# Nanobody mutations against a DUF736 domain-containing protein

The target is a DUF736 domain-containing protein, and the sequence shown may cover just one domain of it. The binding site lies mostly on β-strands, with a few residues in adjoining loops.

Target sequence: MSTIGTFIRAGDIYTGTLLTLTLNVTVNIVPTDRNSDQGPDYRIYWGSVDCGAAWKRTNEAGRECLSVKIDDPAFPHPIYASLYPDDEPGLFNLVWKRPKG

Starting nanobody: QVQLVESGGGMVQPGGSLRLSCAASGFTLDNGVMHWVRRAPGKGPEWVSTILLELNLKSYADSVEGRFTISRDNAKNTLYLQMNSLKPEDTALYYCAKSVVTRTRPYLAYWGQGTQVTVSS

In silico complex, binder last:
Amino acid sequence: MSTIGTFIRAGDIYTGTLLTLTLNVTVNIVPTDRNSDQGPDYRIYWGSVDCGAAWKRTNEAGRECLSVKIDDPAFPHPIYASLYPDDEPGLFNLVWKRPKG
Amino acid sequence: QVQLVESGGGMVQPGGSLRLSCAASGFTLDNGVMHWVRRAPGKGPEWVSTILLELNLKSYADSVEGRFTISRDNAKNTLYLQMNSLKPEDTALYYCAKSVVTRTRPYLAYWGQGTQVTVSS
């Protein structure tokens, strides 16, 4: 598993950086309109560009997190990752794992 | 140098209005995330409002929604908080703040000195 980004939460918005060998970009994870149970709980933006979505989840260990999907035409596949609270209050880590086969 | 200077506070009666200003220097209000935070006497900081500048997306704490409006004027490089229908519970020192994202970590890096709002009959 790799940490590919760190975020802070202010109000309902998470702001952070995707940092990988090929990415160094700031993104904002923004809550969606809450009038519907359909679709994601958040949209993800690079500047004004919509590049993904996130869903509230509870993992196997009972931890609350966001399931994050980020995609771009230059990616061979979407990035799927989980956003977890860090031990330091207010910080969150975006954790990625190479998909199995 | 990044600097934030709040102004526009004062004394007002319940039901009154004030507009707070946050003059920014060292950066422009065209991208990023800005906030209003307040600290009431004897209490810790309370988040009030956030604006995501690229999208003009605004968010408010439940306690102020419908009464407060966050906005900006890019020509004056100034963030505003319009506060209407003020209550004694809104009495606090109000700060504007800027989120900063570095290569390794994000944080709330810059704060002004604050401007006092006092709501009393």
């Amino acid at each position: 598993m790799s940490t590919i980004g760190t975020f802070i939460r202010a109000g309902d918005i998470y702001t952070g950086t995707l940092l990988t060998l090929t990415l160094n970009v700031t993104v904002n994870i923004v809550p969606t309109d809450r009038n519907s149970d359909q679709g994601p709980d958040y949209r993800i933006y690079w500047g004004s560009v919509d590049c993904g979505a996130a869903w509230k989840r509870t993992n196997e260990a009972g931890r609350e997190c966001l399931s994050v999907k980020i995609d771009d035409p230059a990616f061979p596949h979407p990035i799927y990752a989980s956003l977890y609270p860090d031990d330091e209050p207010g910080l969150f880590n975006l954790v990625w794992k190479r998909p199995k086969g | 140098q990044v600097q934030l200077v709040e102004s526009g506070g004062g004394m007002v009666q319940p039901g009154g209005s004030l507009r707070l200003s946050c003059a920014a220097s060292g950066f422009t209000l065209d991208n990023g995330v800005m906030h209003w935070v307040r600290r009431a006497p004897g209490k810790g900081p309370e988040w009030v409002s956030t604006i995501l500048l690229e999208l003009n997306l605004k968010s408010y704490a439940d306690s102020v929604e419908g009464r407060f409006t966050i906005s900006r004027d890019n020509a004056k490089n100034t963030l505003y908080l319009q506060m209407n229908s003020l209550k004694p519970e809104d009495t606090a020192l109000y700060y504007c703040a800027k989120s900063v994202v570095t290569r390794t970590r994000p944080y709330l890096a810059y704060w002004g000195q604050g401007t006092q709002v006092t709501v009393s009959s």

All structures and effects on binding described here are computed, and none has been checked by experiment. Residues are numbered sequentially along each chain, without an antibody numbering scheme.

In the starting model, the nanobody's CDR2 loop lies against target N28, V30, Y45, G47 and S48. Its CDR3 loop covers target T6 to I8, G16, T17 and T26, and binder R105 forms a salt bridge with target E88. Each candidate is compared with the parent sequence, the best design up to that point.

## V33H and Y107R

What happens when V33H in CDR1 is combined with Y107R in CDR3? The pair is predicted to weaken binding sharply. In the parent sequence, V33 only grazes target T15 and N28, and Y107 grazes target I8. The candidate cannot be placed reliably on the target, so its contacts cannot show which mutation is responsible.

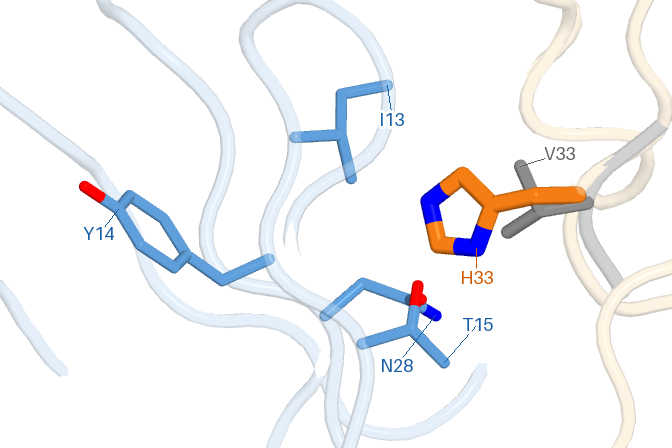
V33H overlaid on the parent's pose near target I13, T15 and N28, with the old side chain gray, the new one orange and target residues blue. Here and below, any dashes link polar atoms that lie close in one sampled model; the text goes by what most predictions agree on, which may be fewer bonds.

## V33S and P106F

How does V33S fare alongside P106F in CDR3? Predicted binding is about the same, and the parent sequence stays. P106 rests on target T6, F7 and I8, whereas F106 meets target I8 and L91. S33 remains at the fringe, near target T15. Elsewhere the binder gains contact with target A10 and I13 but loses one with G16, so the changes may offset each other.

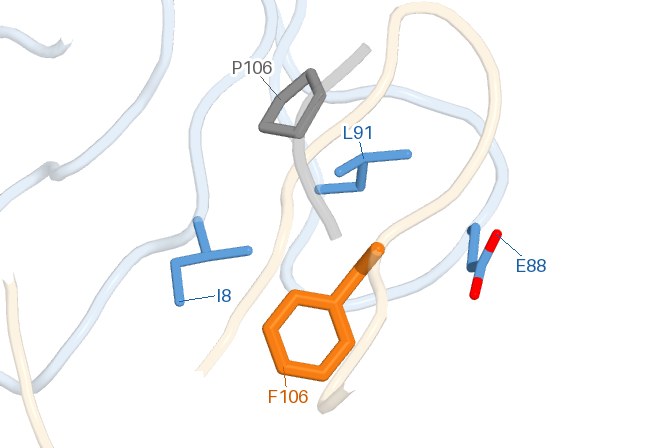
P106F near target I8, E88 and L91, with the old binder overlaid on the new pose.

## R103Q and P106E

What do R103Q and P106E do in CDR3? Together they are predicted to weaken binding. R103 only brushes target T17, L19 and N24, while P106 sits on the largely nonpolar patch at target T6, F7 and I8. A charged glutamate may suit that patch poorly, but the candidate has no dependable pose and neither mutation is isolated.

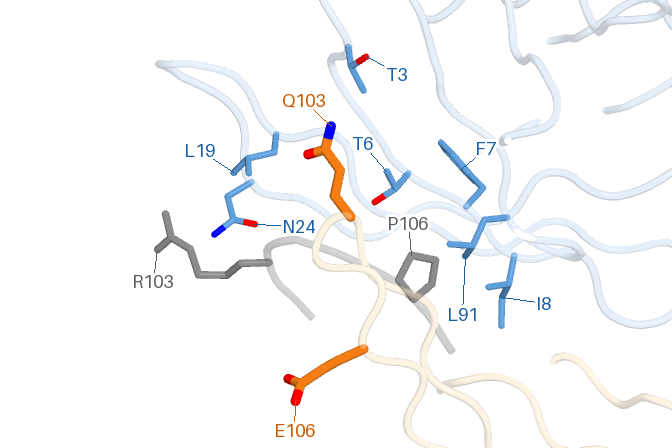
R103Q and P106E overlaid on the parent's pose near target T6, F7, I8, L19 and N24.

## L57Y

What follows from L57Y in CDR2? It is predicted to strengthen binding greatly. Leucine contacts only target V30. Tyrosine keeps that contact, extends across target D12, I13 and P31, and hydrogen-bonds to D12. Binder L52 also gains contact with target I13. A broad ring with a polar tip plausibly suits this nonpolar surface bordered by an aspartate. The candidate becomes the parent sequence.

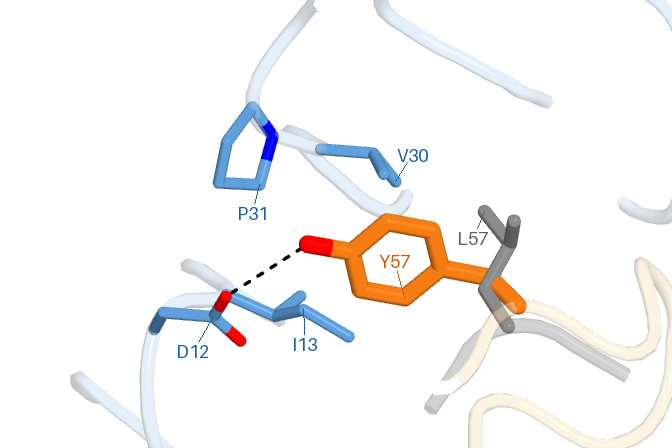
L57Y with target D12, I13, V30 and P31.

## S59T

How does the design respond to S59T in CDR2? The mutation is predicted to weaken binding. Both serine and threonine hydrogen-bond to target D12, and threonine also presses against it, while binder L52 loses contact with target I13. The extra methyl group may crowd D12 and shift the loop.

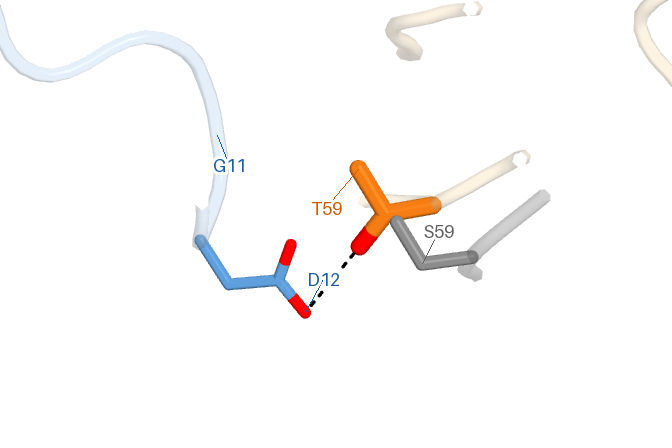
S59T beside target G11 and D12.

## V101L and Y107G

What comes of pairing V101L with Y107G in CDR3? Binding is predicted to change little, and neither mutation is kept. V101 lies against target T15 and G16, and the longer leucine also reaches target I8 and T26. Glycine gives up most of Y107's contact with target I8. The effects could cancel, or both could be small.

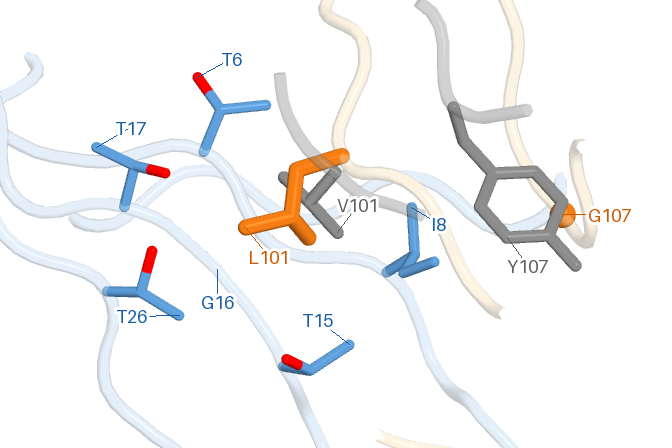
V101L and Y107G with target I8, T15, G16 and T26.

## Y107G

What does Y107G do alone? It leaves predicted binding essentially unchanged, and the parent sequence stays. The ring's contact with target I8 dwindles to a light touch, so it appears dispensable. This also suggests that the extra contacts of V101L add little.

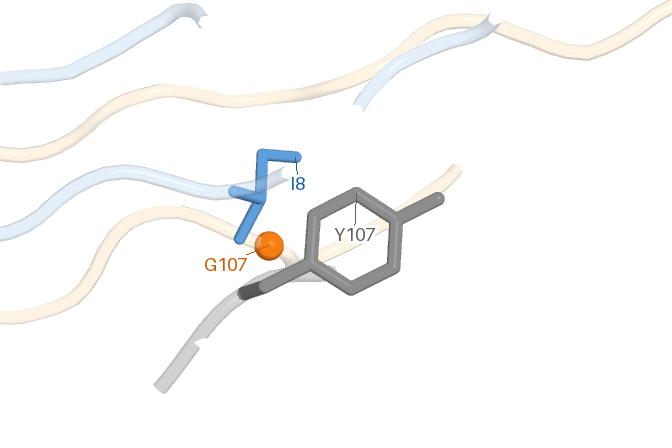
Y107G next to target I8.

## L53W and Y57I

How do L53W and Y57I in CDR2 compare with the parent sequence? They are predicted to weaken binding severely. Neither leucine nor tryptophan at 53 holds a lasting target contact. I57 retains target V30 but loses D12, I13 and P31, and the hydrogen bonds from binder positions 57 and 59 to target D12 both disappear. Losing tyrosine is the likelier cause, though L53W may contribute.

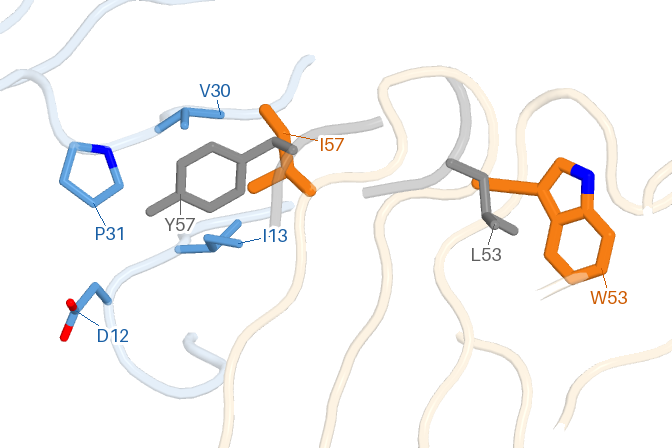
Y57I and L53W with target D12, I13, V30 and P31.

## T50R and Y57V

What is the effect of T50R with Y57V in CDR2? This combination is predicted to weaken binding greatly, and the model finds no convincing placement for it. Valine lacks the reach and the hydroxyl that Y57 uses at target D12. Arginine adds bulk and charge where T50 just skims target A10 and G11. Either could matter.

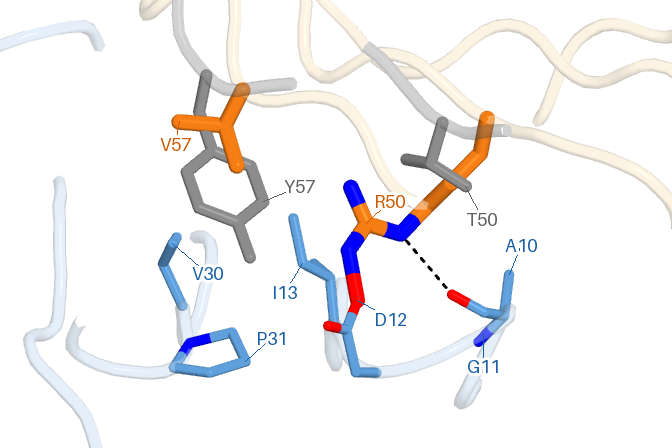
Y57V and T50R with target A10, G11, D12, I13 and V30.

## S59N

Where does S59N leave the design? It is predicted to weaken binding. Like threonine, asparagine preserves serine's hydrogen bond to target D12 and adds packing against that residue. Both larger side chains fare worse despite keeping the bond, which suggests that small size matters here.

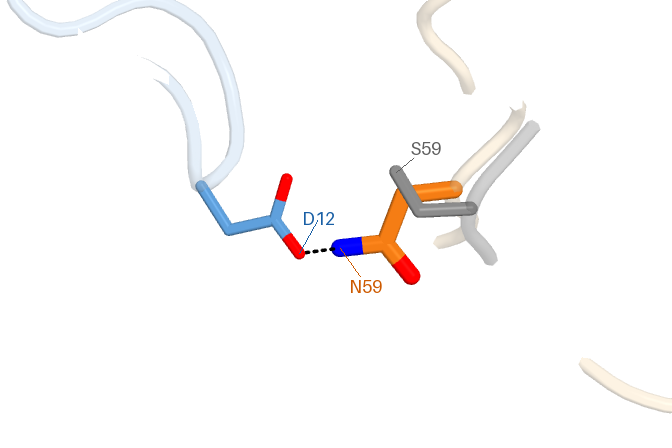
S59N beside target D12.

## L55F

What happens with L55F in CDR2? This single mutation is predicted to weaken binding drastically. L55 nestles against target Y45 and S48, whereas the candidate has no reliable bound arrangement. Both side chains are hydrophobic, so the larger, flatter ring may be the wrong shape, although there are no contacts to confirm this.

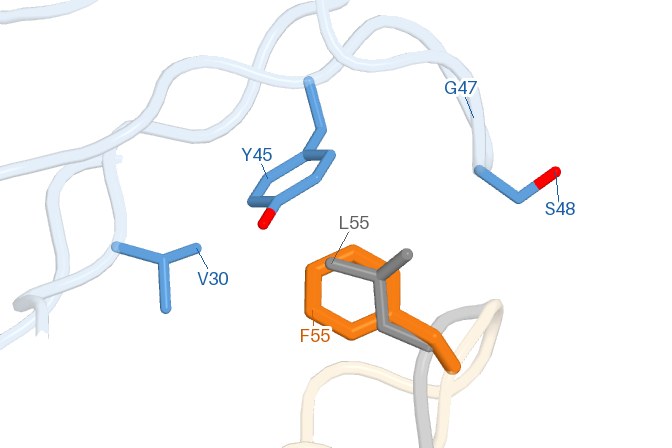
L55F with target V30, Y45, G47 and S48.

## L52W and S99T

How does L52W in CDR2 fare with S99T in CDR3? The pair is predicted to strengthen binding, and both enter the parent sequence. L52 contacts target I13 and N28; tryptophan keeps I13 and trades N28 for V30 and Y45. S99 scarcely reaches target I8 and A10, while threonine settles against target T15, which binder V101 releases as it gains target T26. Fuller nonpolar packing may explain the gain, but neither mutation can be credited alone.

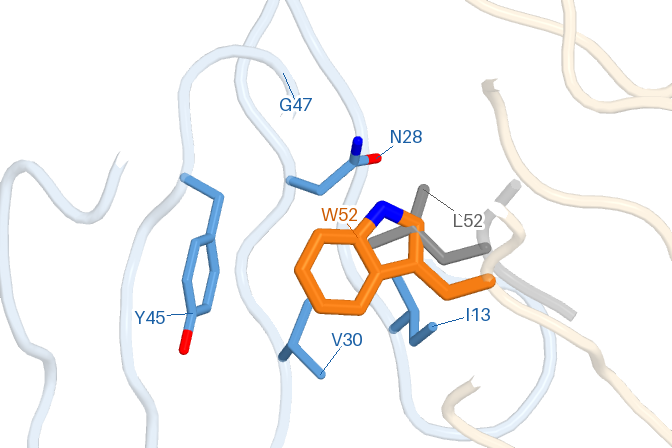
L52W among target I13, N28, V30 and Y45.

## P106S

What does P106S do in CDR3? It is predicted to weaken binding. Serine keeps target I8 and hydrogen-bonds to the backbone of target T15, but gives up proline's contacts with target T6 and F7. Binder T104 gains a backbone hydrogen bond to target T6, while R105 loses its salt bridge to target E88. The new bonds apparently do not repay those losses.

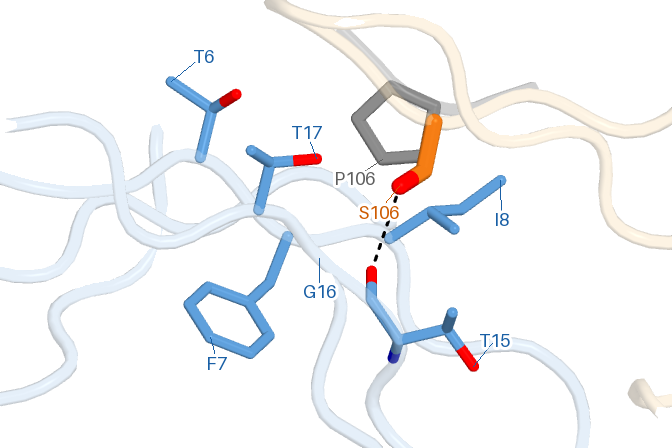
P106S with target T6, F7, I8 and T15.

## R103T

How does R103T in CDR3 affect the design? Predicted binding holds steady, and the mutation is not carried forward. Arginine and threonine alike make only glancing contact with target L19 and N24, so the positive charge seems to contribute little.

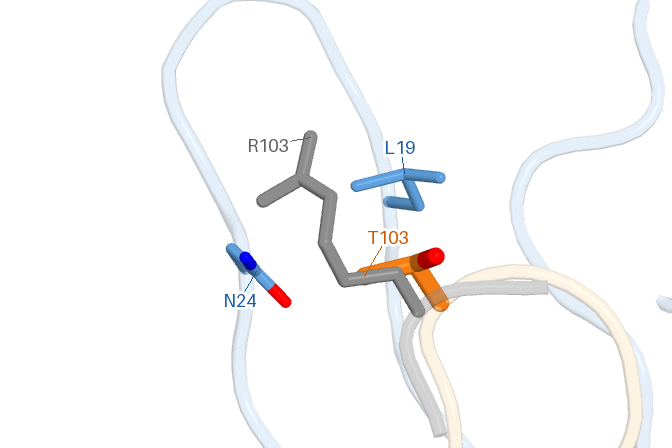
R103T near target L19 and N24.

## P106V

What is the result of P106V? Binding is predicted to stay about level, and the parent sequence keeps proline. Valine covers the same target T6, F7 and I8, suggesting that another compact nonpolar residue can serve. The salt bridge from binder R105 to target E88 disappears here too, so its loss alone probably does not explain P106S.

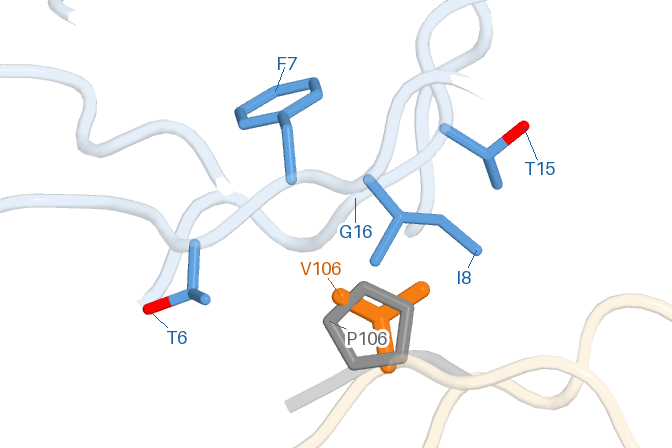
P106V with target T6, F7 and I8.

## W52I

What follows from W52I in CDR2? It is predicted to strengthen binding, and the candidate becomes the parent sequence. Isoleucine keeps target I13 and regains N28, giving up tryptophan's contacts with target V30 and Y45. Binder Y57 loses its packing against target D12 and P31 but retains its hydrogen bond. A compact, branched residue may fit more comfortably, though the contacts do not explain the gain.

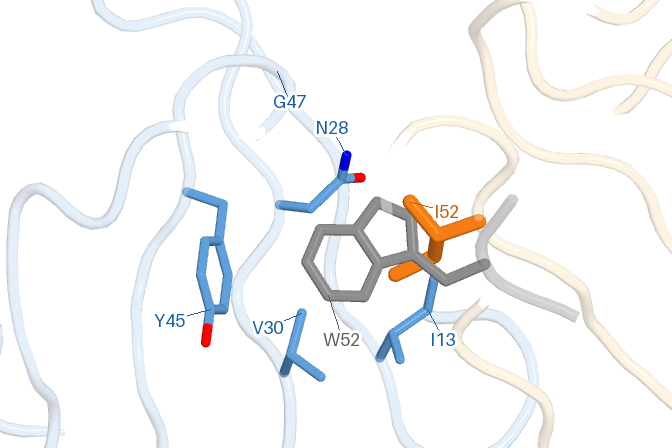
W52I among target I13, N28, V30 and Y45.

## P106V and Y107L

How does P106V behave together with Y107L? The two are predicted to weaken binding. V106 keeps target I8 but moves from T6 and F7 to T15 and G16, and binder R105 loses target E88 and L91. Either residue at 107 only grazes target I8. Since P106V is neutral in the earlier parent sequence, the cost may come from Y107L, the combination or the I52 background.

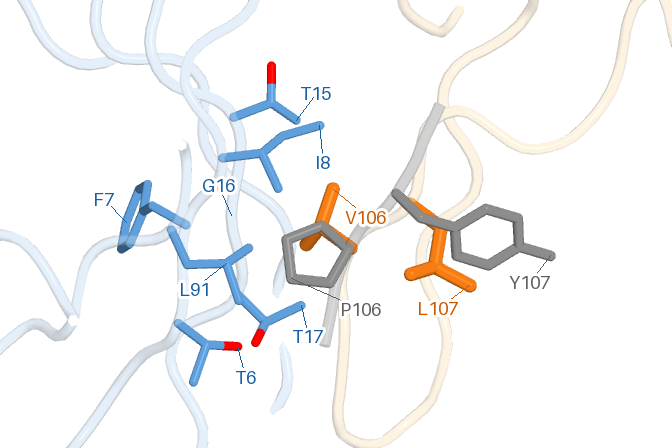
P106V and Y107L with target T6, F7, I8, T15, G16 and L91.

## Y57D

What does Y57D do in CDR2? It is predicted to weaken binding sharply. Aspartate hardly reaches target I13 and V30, where tyrosine rests, and binder positions 57 and 59 both lose their hydrogen bonds to target D12. The short acidic side chain probably covers the nonpolar surface poorly and may repel D12.

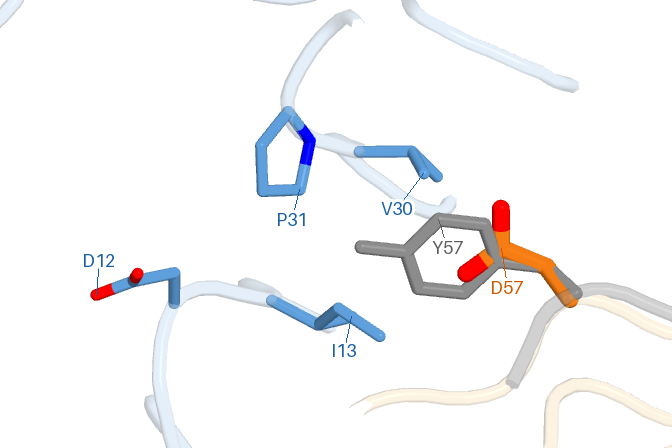
Y57D with target D12, I13, V30 and P31.

## The final design and what this target wants

The best design carries L52I, L57Y and S99T, and is predicted to bind far more strongly than the start, with a confidently modelled interface.

Final nanobody: QVQLVESGGGMVQPGGSLRLSCAASGFTLDNGVMHWVRRAPGKGPEWVSTIILELNYKSYADSVEGRFTISRDNAKNTLYLQMNSLKPEDTALYYCAKTVVTRTRPYLAYWGQGTQVTVSS

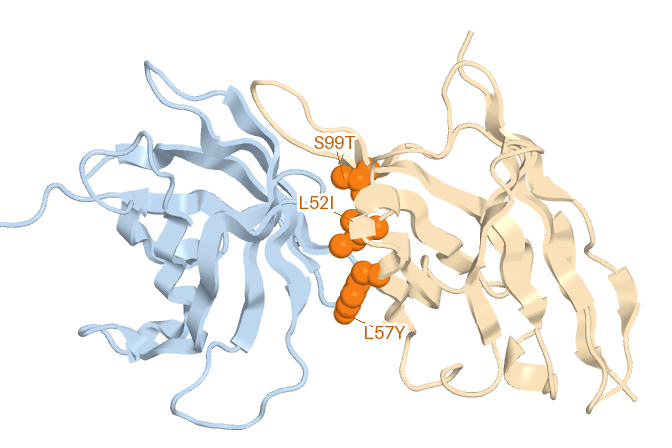
The whole final complex, with the target pale blue, the binder pale orange and side chains that differ from the start as orange spheres.

The predictions favor a CDR2 fitted around target D12, I13 and V30. The clearest preference is for tyrosine at binder position 57, which supplies both a ring and a hydrogen bond. Around it they favor a small serine at 59, isoleucine over tryptophan at 52, and leucine at 55 against target Y45 and S48.

In CDR3 they favor a compact nonpolar residue such as proline at 106, covering target T6, F7 and I8. Binder T99 and V101 meet target T15 and T26, and R105 pairs with target E88, though their separate contributions are unresolved. Positions 103 and 107 appear less demanding, accepting threonine and glycine respectively.

The predictions argue against short aliphatic or acidic residues at binder position 57, added bulk at 55 or 59, and polar residues at 106. At this site they favor side chains of suitable size and shape over simply adding contacts.